Substitutions in a nanobody against the chaperone NapD

The target was the chaperone NapD from Telmatospirillum.

Target sequence: MSPKGPTSVRIGKFVEEEHRRWRDEGANLCGVLVLADPDRAQGVGAALAAMPGIEVHRIEDDGRLIVTIEDTDEEWAGQILTRLPTVEGVLATSLVYHHCE

Starting nanobody, numbered sequentially rather than by an antibody scheme: QVQLVESGGGVVQAGGSLRLSCAASGSNFITLEMAWYRQAPGNVRRLVAAIIVFDGSINYEDSVRGRFTISRDNAENTVSLQMNSLKPEDTAIYYCNVIYLDFGKRTMDLSWGQGTQVTVSS

This is the structural model for those sequences.
Amino acid sequence: MSPKGPTSVRIGKFVEEEHRRWRDEGANLCGVLVLADPDRAQGVGAALAAMPGIEVHRIEDDGRLIVTIEDTDEEWAGQILTRLPTVEGVLATSLVYHHCE
Amino acid sequence: QVQLVESGGGVVQAGGSLRLSCAASGSNFITLEMAWYRQAPGNVRRLVAAIIVFDGSINYEDSVRGRFTISRDNAENTVSLQMNSLKPEDTAIYYCNVIYLDFGKRTMDLSWGQGTQVTVSS
């Protein structure tokens, strides 16, 4: 099953706008849906969970992973989000939630 | 926990139409994505259509594009699937799926409906 990744341009614009706010406005929390092949989803989950700022909430049999991303001391959540497609096994990412404290 | 109530399945002749509906209920949650999946006999459950709540973006399986329409009612936490020009290949159990944020548990999770049968006869 081929993933749909219609949000890459939208995520880029989100990251650009939020970068300007990060230093002054507080902590960010992003909810992200990650798609991987079902056979690789557990390995992808482990790789994501090892990244600072990421918590894996659910891994589905169909290859969907539900994760959250929070700011770290070194990066705001939007920067971390843009690196998710580079993780081996990730086919697509979708931002489904954002809150800024 | 988020509970899903599905309706609208049935038996219809090829070329006909059906409308599925799914309402999400519970306390202390917000929906993030609402979707329909289907599972034909002997196959894995596959996405049919999904809508992301915060920006309204919609994704369809290629084989249903132009024939099926997903829509959402913000006030009711309800997602619908209008299925037109139905083909025998659309025969499957259709499942509602909701990804949500649970404020009480401070987690993201998902729920599945129990499924509703759609049968399209030649």

All structures and binding outcomes here were predicted by computer, and none was measured.

1. The starting binder received I to R at position 30 (CDR1) and L to M at position 101 (CDR3). Both old residues had packed against target Y97. The predicted consequence for complex formation was a gain, and this mutant became the parent for further substitutions. M101 kept the packing, R30 only grazed the ring, and binder D55 lost its packing and salt bridge with target R10. These contacts did not explain the gain, and neither substitution could be credited alone.

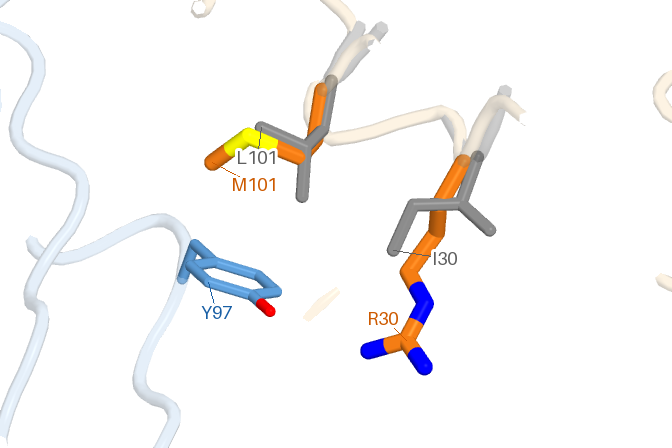
I to R at position 30 and L to M at position 101 beside target Y97, with old side chains gray, new ones orange and target residues blue. The close-ups each come from a single predicted structure, whose polar contacts are dashed; some don't hold up in repeat predictions, and the text doesn't count them.

2. The substitution was F to R at position 54 (CDR2), where the phenylalanine had rested on target L95 and V96. The mutant was predicted to be affinity-enhancing and became the parent. R54 kept that packing and added a hydrogen bond to the backbone of target L95. Arginine probably suited this strand because its aliphatic stem could cover nonpolar side chains while its tip reached a backbone carbonyl.

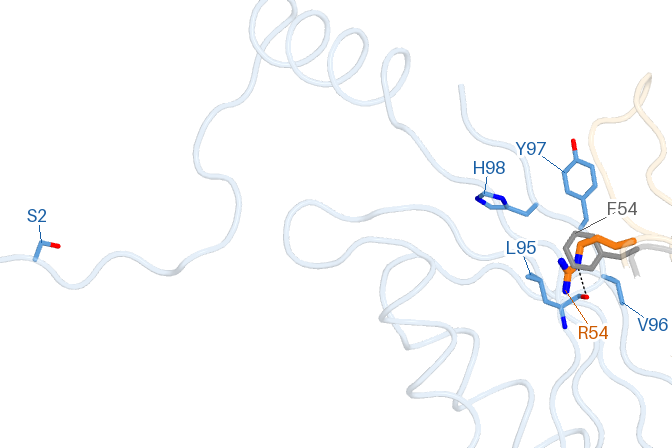
F to R at position 54, with target L95, V96, Y97 and H98.

3. This mutant combined R to L at position 30 with N to A at position 97 (CDR3). Binder R30 had grazed target Y97, and binder N97 had hydrogen-bonded to target R64. In modelled binding it was far inferior to the parent, which was retained. L30 packed on the tyrosine, but A97 made no steady contact and the pose shifted. Losing the hydrogen bond was a plausible cause, though it was not isolated.

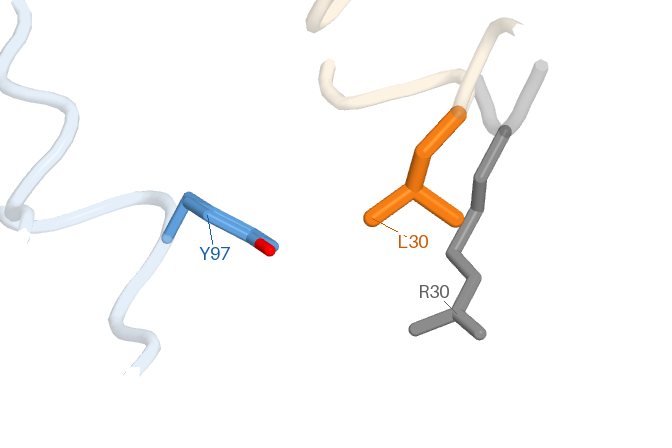
R to L at position 30 near target Y97, with the parent overlaid on the mutant's pose.

4. The substitutions were E to G at position 33 (CDR1) and R to K at position 106 (CDR3). E33 had lightly touched target L33 and R64, and R106 had brushed target H57. The predicted outcome was a loss of affinity, so the parent stayed. Neither new residue held a contact, although binder W112 gained a hydrogen bond to target E60. Glycine may have loosened the loop or removed a useful charge near target R64.

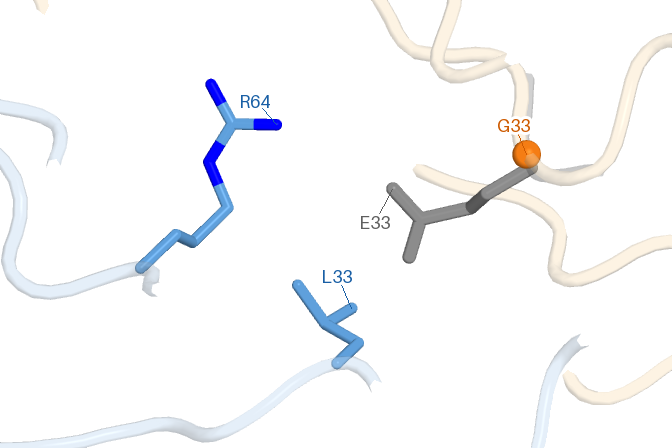
E to G at position 33, with target L33 and R64.

5. CDR3 received M to T at position 108 and L to D at position 110. M108 had packed on target G31, I66 and T68, and L110 on target R58, E60 and I66. The computed effect on complex formation was a large loss, and the parent was kept. The mutant could not be placed on the target with confidence. Shorter, polar side chains probably covered target I66 poorly, and aspartate may have been repelled by target E60.

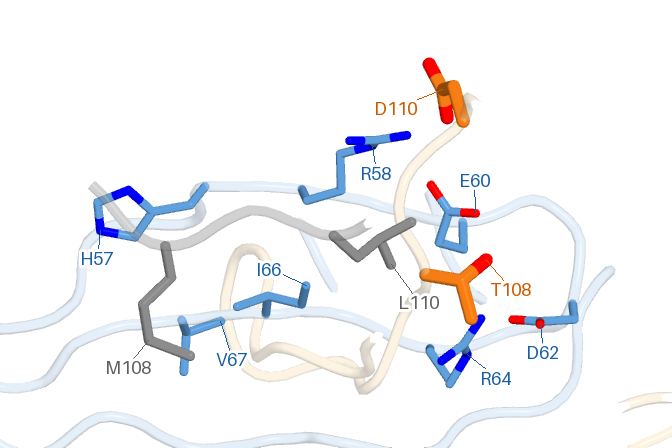
M to T at position 108 and L to D at position 110, overlaid on the parent's pose, with target H57, R58, E60 and I66.

6. CDR3 received F to R at position 103 and K to S at position 105. F103 had skimmed target Y97, while K105 had no regular partner. The prediction classed the mutant as affinity-enhancing, and it became the parent. Neither new residue made a steady contact, but binder R54 now packed on target Y97, and binder M108 gained packing and a backbone hydrogen bond with target H57. The benefit was probably indirect, perhaps through a better-seated loop.

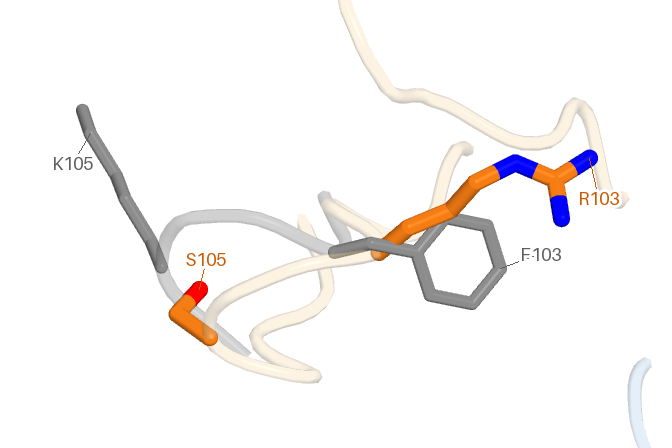
F to R at position 103 and K to S at position 105, with the parent overlaid on the mutant's pose and no target residue near enough to draw.

7. This mutant paired T to I at position 31 (CDR1) with R to K at position 106. T31 had no steady contact, and R106 had grazed target L29, H57 and H99. Its predicted binding was about on par with the parent, which remained in place. I31 also went without a partner, and K106 brushed target H57, T68 and Y97. Both positions seemed peripheral enough to tolerate these substitutions.

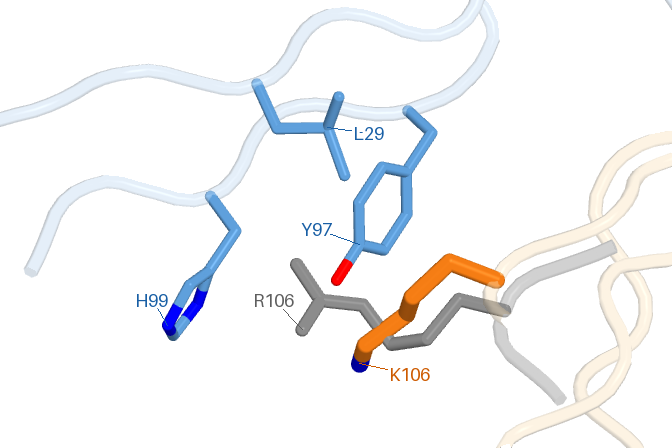
R to K at position 106, with target L29, Y97 and H99.

8. The substitution was D to V at position 109 (CDR3), where the aspartate had formed a salt bridge with target R58. A large loss of affinity was predicted, and the parent stood. No reliable pose emerged. Valine could not pair with arginine, so this single substitution suggested that the salt bridge helped anchor the loop.

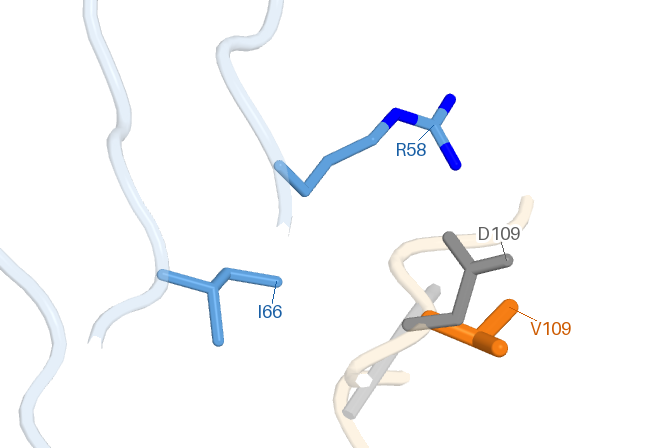
D to V at position 109, overlaid on the parent's pose, with target R58 and I66.

9. CDR3 received D to Y at position 102 and R to K at position 106. D102 had no steady contact, and R106 lay lightly against target L29, H57 and H99. Predicted complex formation suffered greatly, so neither was kept. The binder had no well-defined placement. Since lysine had been tolerated in mutant 7, the tyrosine was the likelier cause.

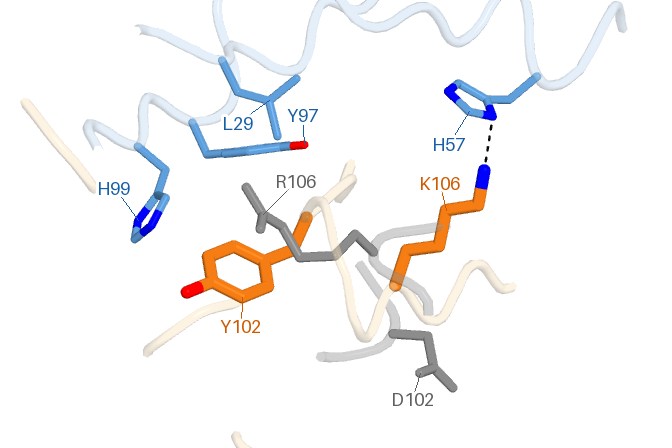
D to Y at position 102 and R to K at position 106, with target L29, H57, Y97 and H99.

10. The substitution was I to T at position 58 (CDR2), a residue with no lasting target contact. The mutant was predicted to be strongly affinity-reducing and was set aside. T58 made no steady contact either, so the interface offered no explanation. The isoleucine may have supported CDR2 through packing within the nanobody.

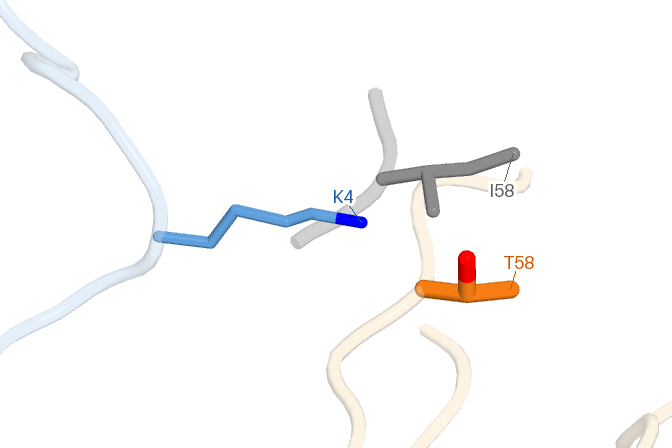
I to T at position 58, with target K4.

11. D to Y at position 102 was made alone, replacing an aspartate that had no regular target partner. Modelled binding was far inferior to that of the unchanged parent, which was kept. No dependable pose was found, showing that this substitution sufficed for a loss like that of mutant 9. Aspartate may have shaped the CDR3 turn, or tyrosine may have been too bulky there.

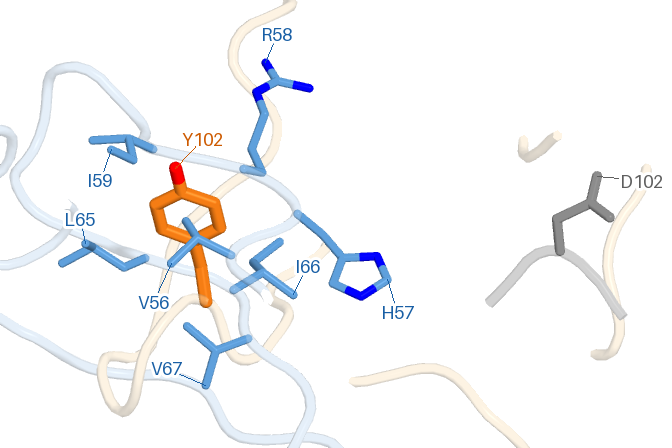
D to Y at position 102, overlaid on the parent's pose, with target H57, R58, I59 and I66.

12. I to T at position 58 was combined with R to K at position 106. I58 had no steady contact, and R106 had only glancing ones with target L29, H57 and H99. The predicted outcome was a large loss of affinity, leaving the parent in place. Neither new residue engaged the target. Given mutant 10, the threonine probably accounted for the loss, and lysine did not rescue it.

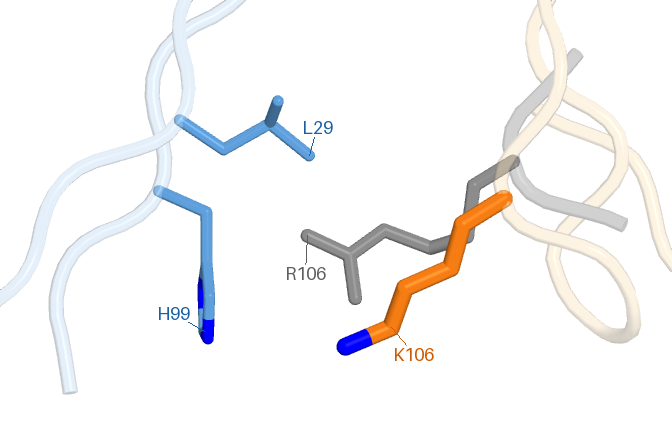
R to K at position 106, with target L29 and H99.

13. The substitutions were D to M at position 55 (CDR2) and M to F at position 108. D55 had no steady contact in this parent, while M108 had packed on target G31, H57, I66 and T68 and made a backbone hydrogen bond to H57. Complex formation was predicted to worsen greatly, and the pair was dropped. M55 found no partner, and F108 kept the old contacts and added target Y97. However, binder R54 lost its hydrogen bond to target L95 and its packing on L95 and V96. Either substitution might have displaced it.

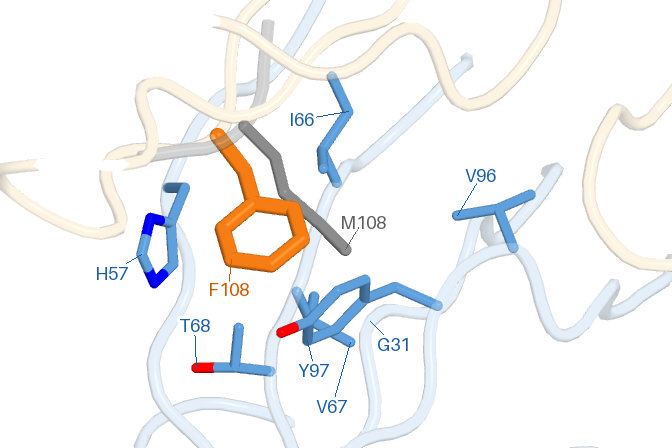
M to F at position 108, with target G31, H57, I66, T68 and Y97.

14. This mutant carried D to E at position 55 and T to P at position 107 (CDR3). D55 had no steady partner, and T107 had just brushed target H57. It was classed as strongly affinity-reducing in the prediction and was discarded. Its placement was uncertain. Proline may have distorted the backbone beside binder M108, although an effect of the longer acid could not be excluded.

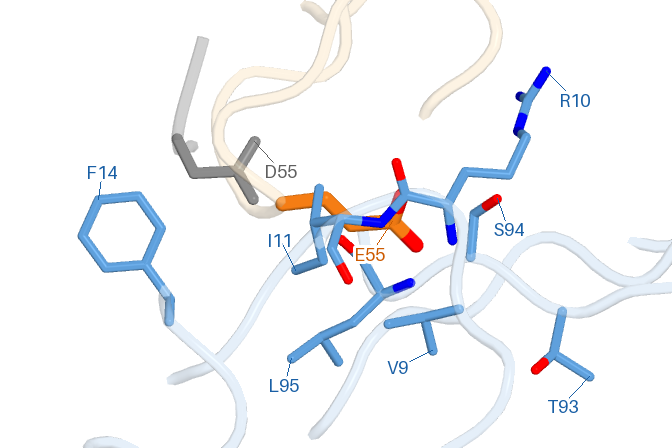
D to E at position 55, overlaid on the parent's pose, with target R10, S94 and L95.

15. CDR3 received R to Y at position 106 and L to I at position 110. R106 had grazed target L29, H57 and H99, and L110 had packed on target R58, E60 and I66. The mutant was expected to bind about as well as the parent, which was retained. Y106 packed on target L29 and Y97, and I110 preserved the leucine's contacts. Position 110 apparently accepted either branched hydrophobe, and the added packing at 106 brought no evident net benefit.

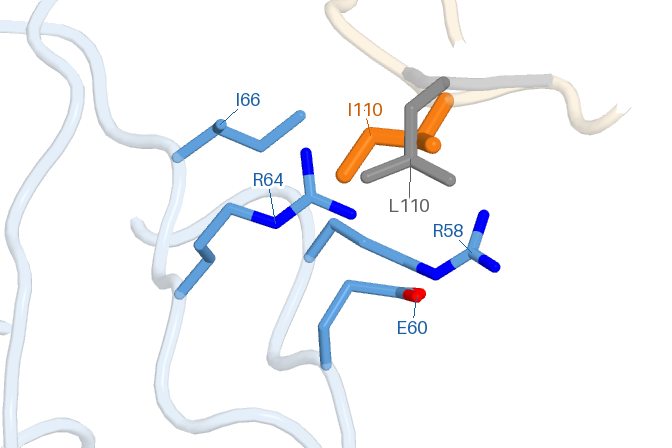
L to I at position 110, with target R58, E60, R64 and I66.

16. The substitution was M to H at position 108. The methionine had covered target G31, H57, I66 and T68, with its backbone hydrogen-bonded to H57. Predicted affinity fell steeply, and methionine was kept. No convincing pose remained. A rigid, polar ring probably fitted this patch less well than a flexible, nonpolar chain, a reading also consistent with the threonine and phenylalanine mutants.

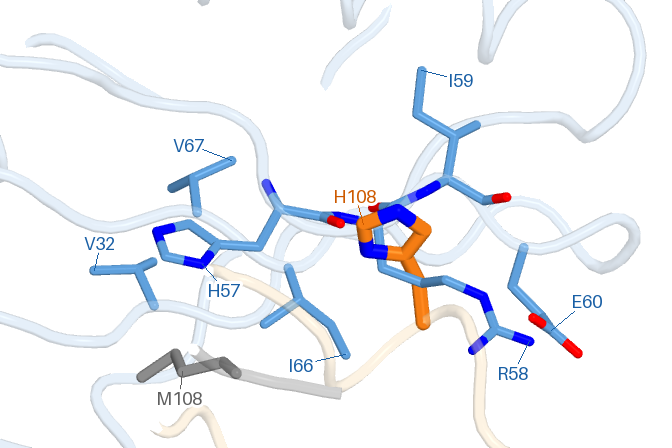
M to H at position 108, overlaid on the parent's pose, with target V32, H57, R58 and I66.

17. The substitutions were I to S at position 52 (CDR2) and M to T at position 101. I52 had packed on target V96, and M101 on target Y97. The modelled consequence for complex formation was a large loss, and the parent stayed. The binder could not be positioned reliably. Small hydroxyl side chains probably left these neighbouring target residues poorly covered, though their separate effects were unknown.

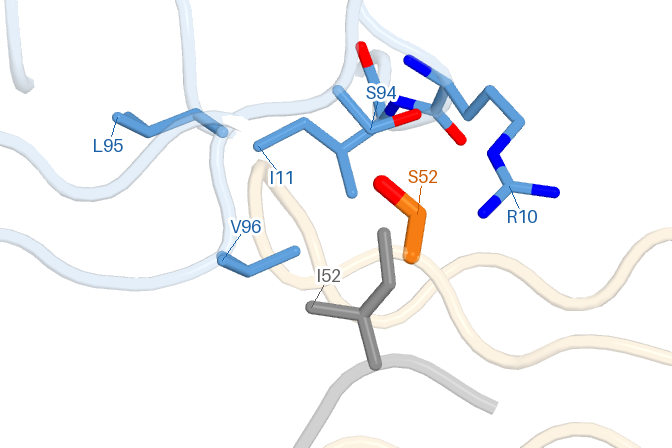
I to S at position 52, overlaid on the parent's pose, with target S94, L95 and V96.

18. This mutant combined L to M at position 32 (CDR1) with S to L at position 57 (CDR2). L32 had packed on target V96 and Y97, and S57 had grazed target R10. It was predicted to be strongly affinity-reducing and was not kept. M32 preserved the packing and L57 made no steady contact, but binder R54 lost its hydrogen bond to the target L95 backbone. As in mutant 13, a disturbance of R54 may have contributed.

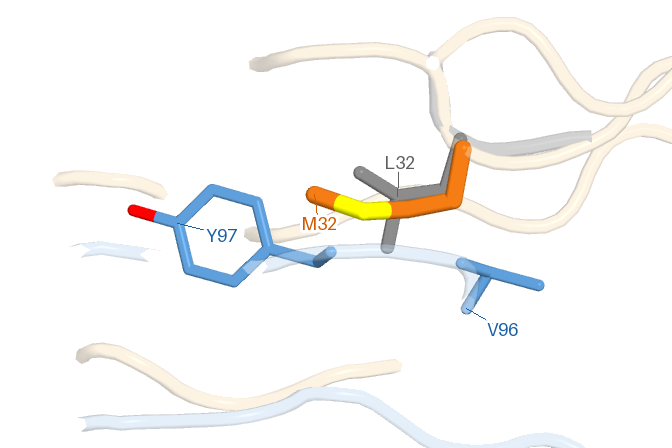
L to M at position 32, with target V96 and Y97.

The best design overall was mutant 6, which carried R30, R54, M101, R103 and S105. It had a confidently modelled interface and was predicted to bind far better than the starting nanobody.

Final sequence: QVQLVESGGGVVQAGGSLRLSCAASGSNFRTLEMAWYRQAPGNVRRLVAAIIVRDGSINYEDSVRGRFTISRDNAENTVSLQMNSLKPEDTAIYYCNVIYMDRGSRTMDLSWGQGTQVTVSS

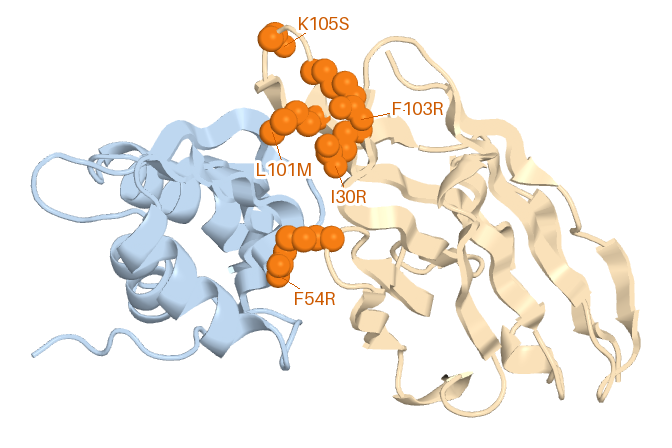
The final complex, with the target pale blue, the binder pale orange and side chains that differ from the start as orange spheres.

The predictions favored a binder that covered the target's strands with nonpolar side chains and held them with well-placed polar bonds. Target V96 and Y97 were covered by binder L32, I52 and M101, with R30 also resting on the tyrosine. At position 54, arginine was preferred to phenylalanine, probably because it both packed and bonded to the target L95 backbone.

Around target I66, the favored arrangement was binder I99, a flexible methionine at 108, and leucine or isoleucine at 110. Target R58 called for an acid at binder position 109. Target R64 took hydrogen bonds from binder Y37 and N97, and target E60 from binder W112.

The predictions disfavored removing the charge at 109, placing histidine at 108, and paired substitutions that made packing residues small and polar or that dislodged R54. They also favored keeping binder I58 and D102, although neither steadily touched the target, whereas positions 31 and 106 appeared more forgiving.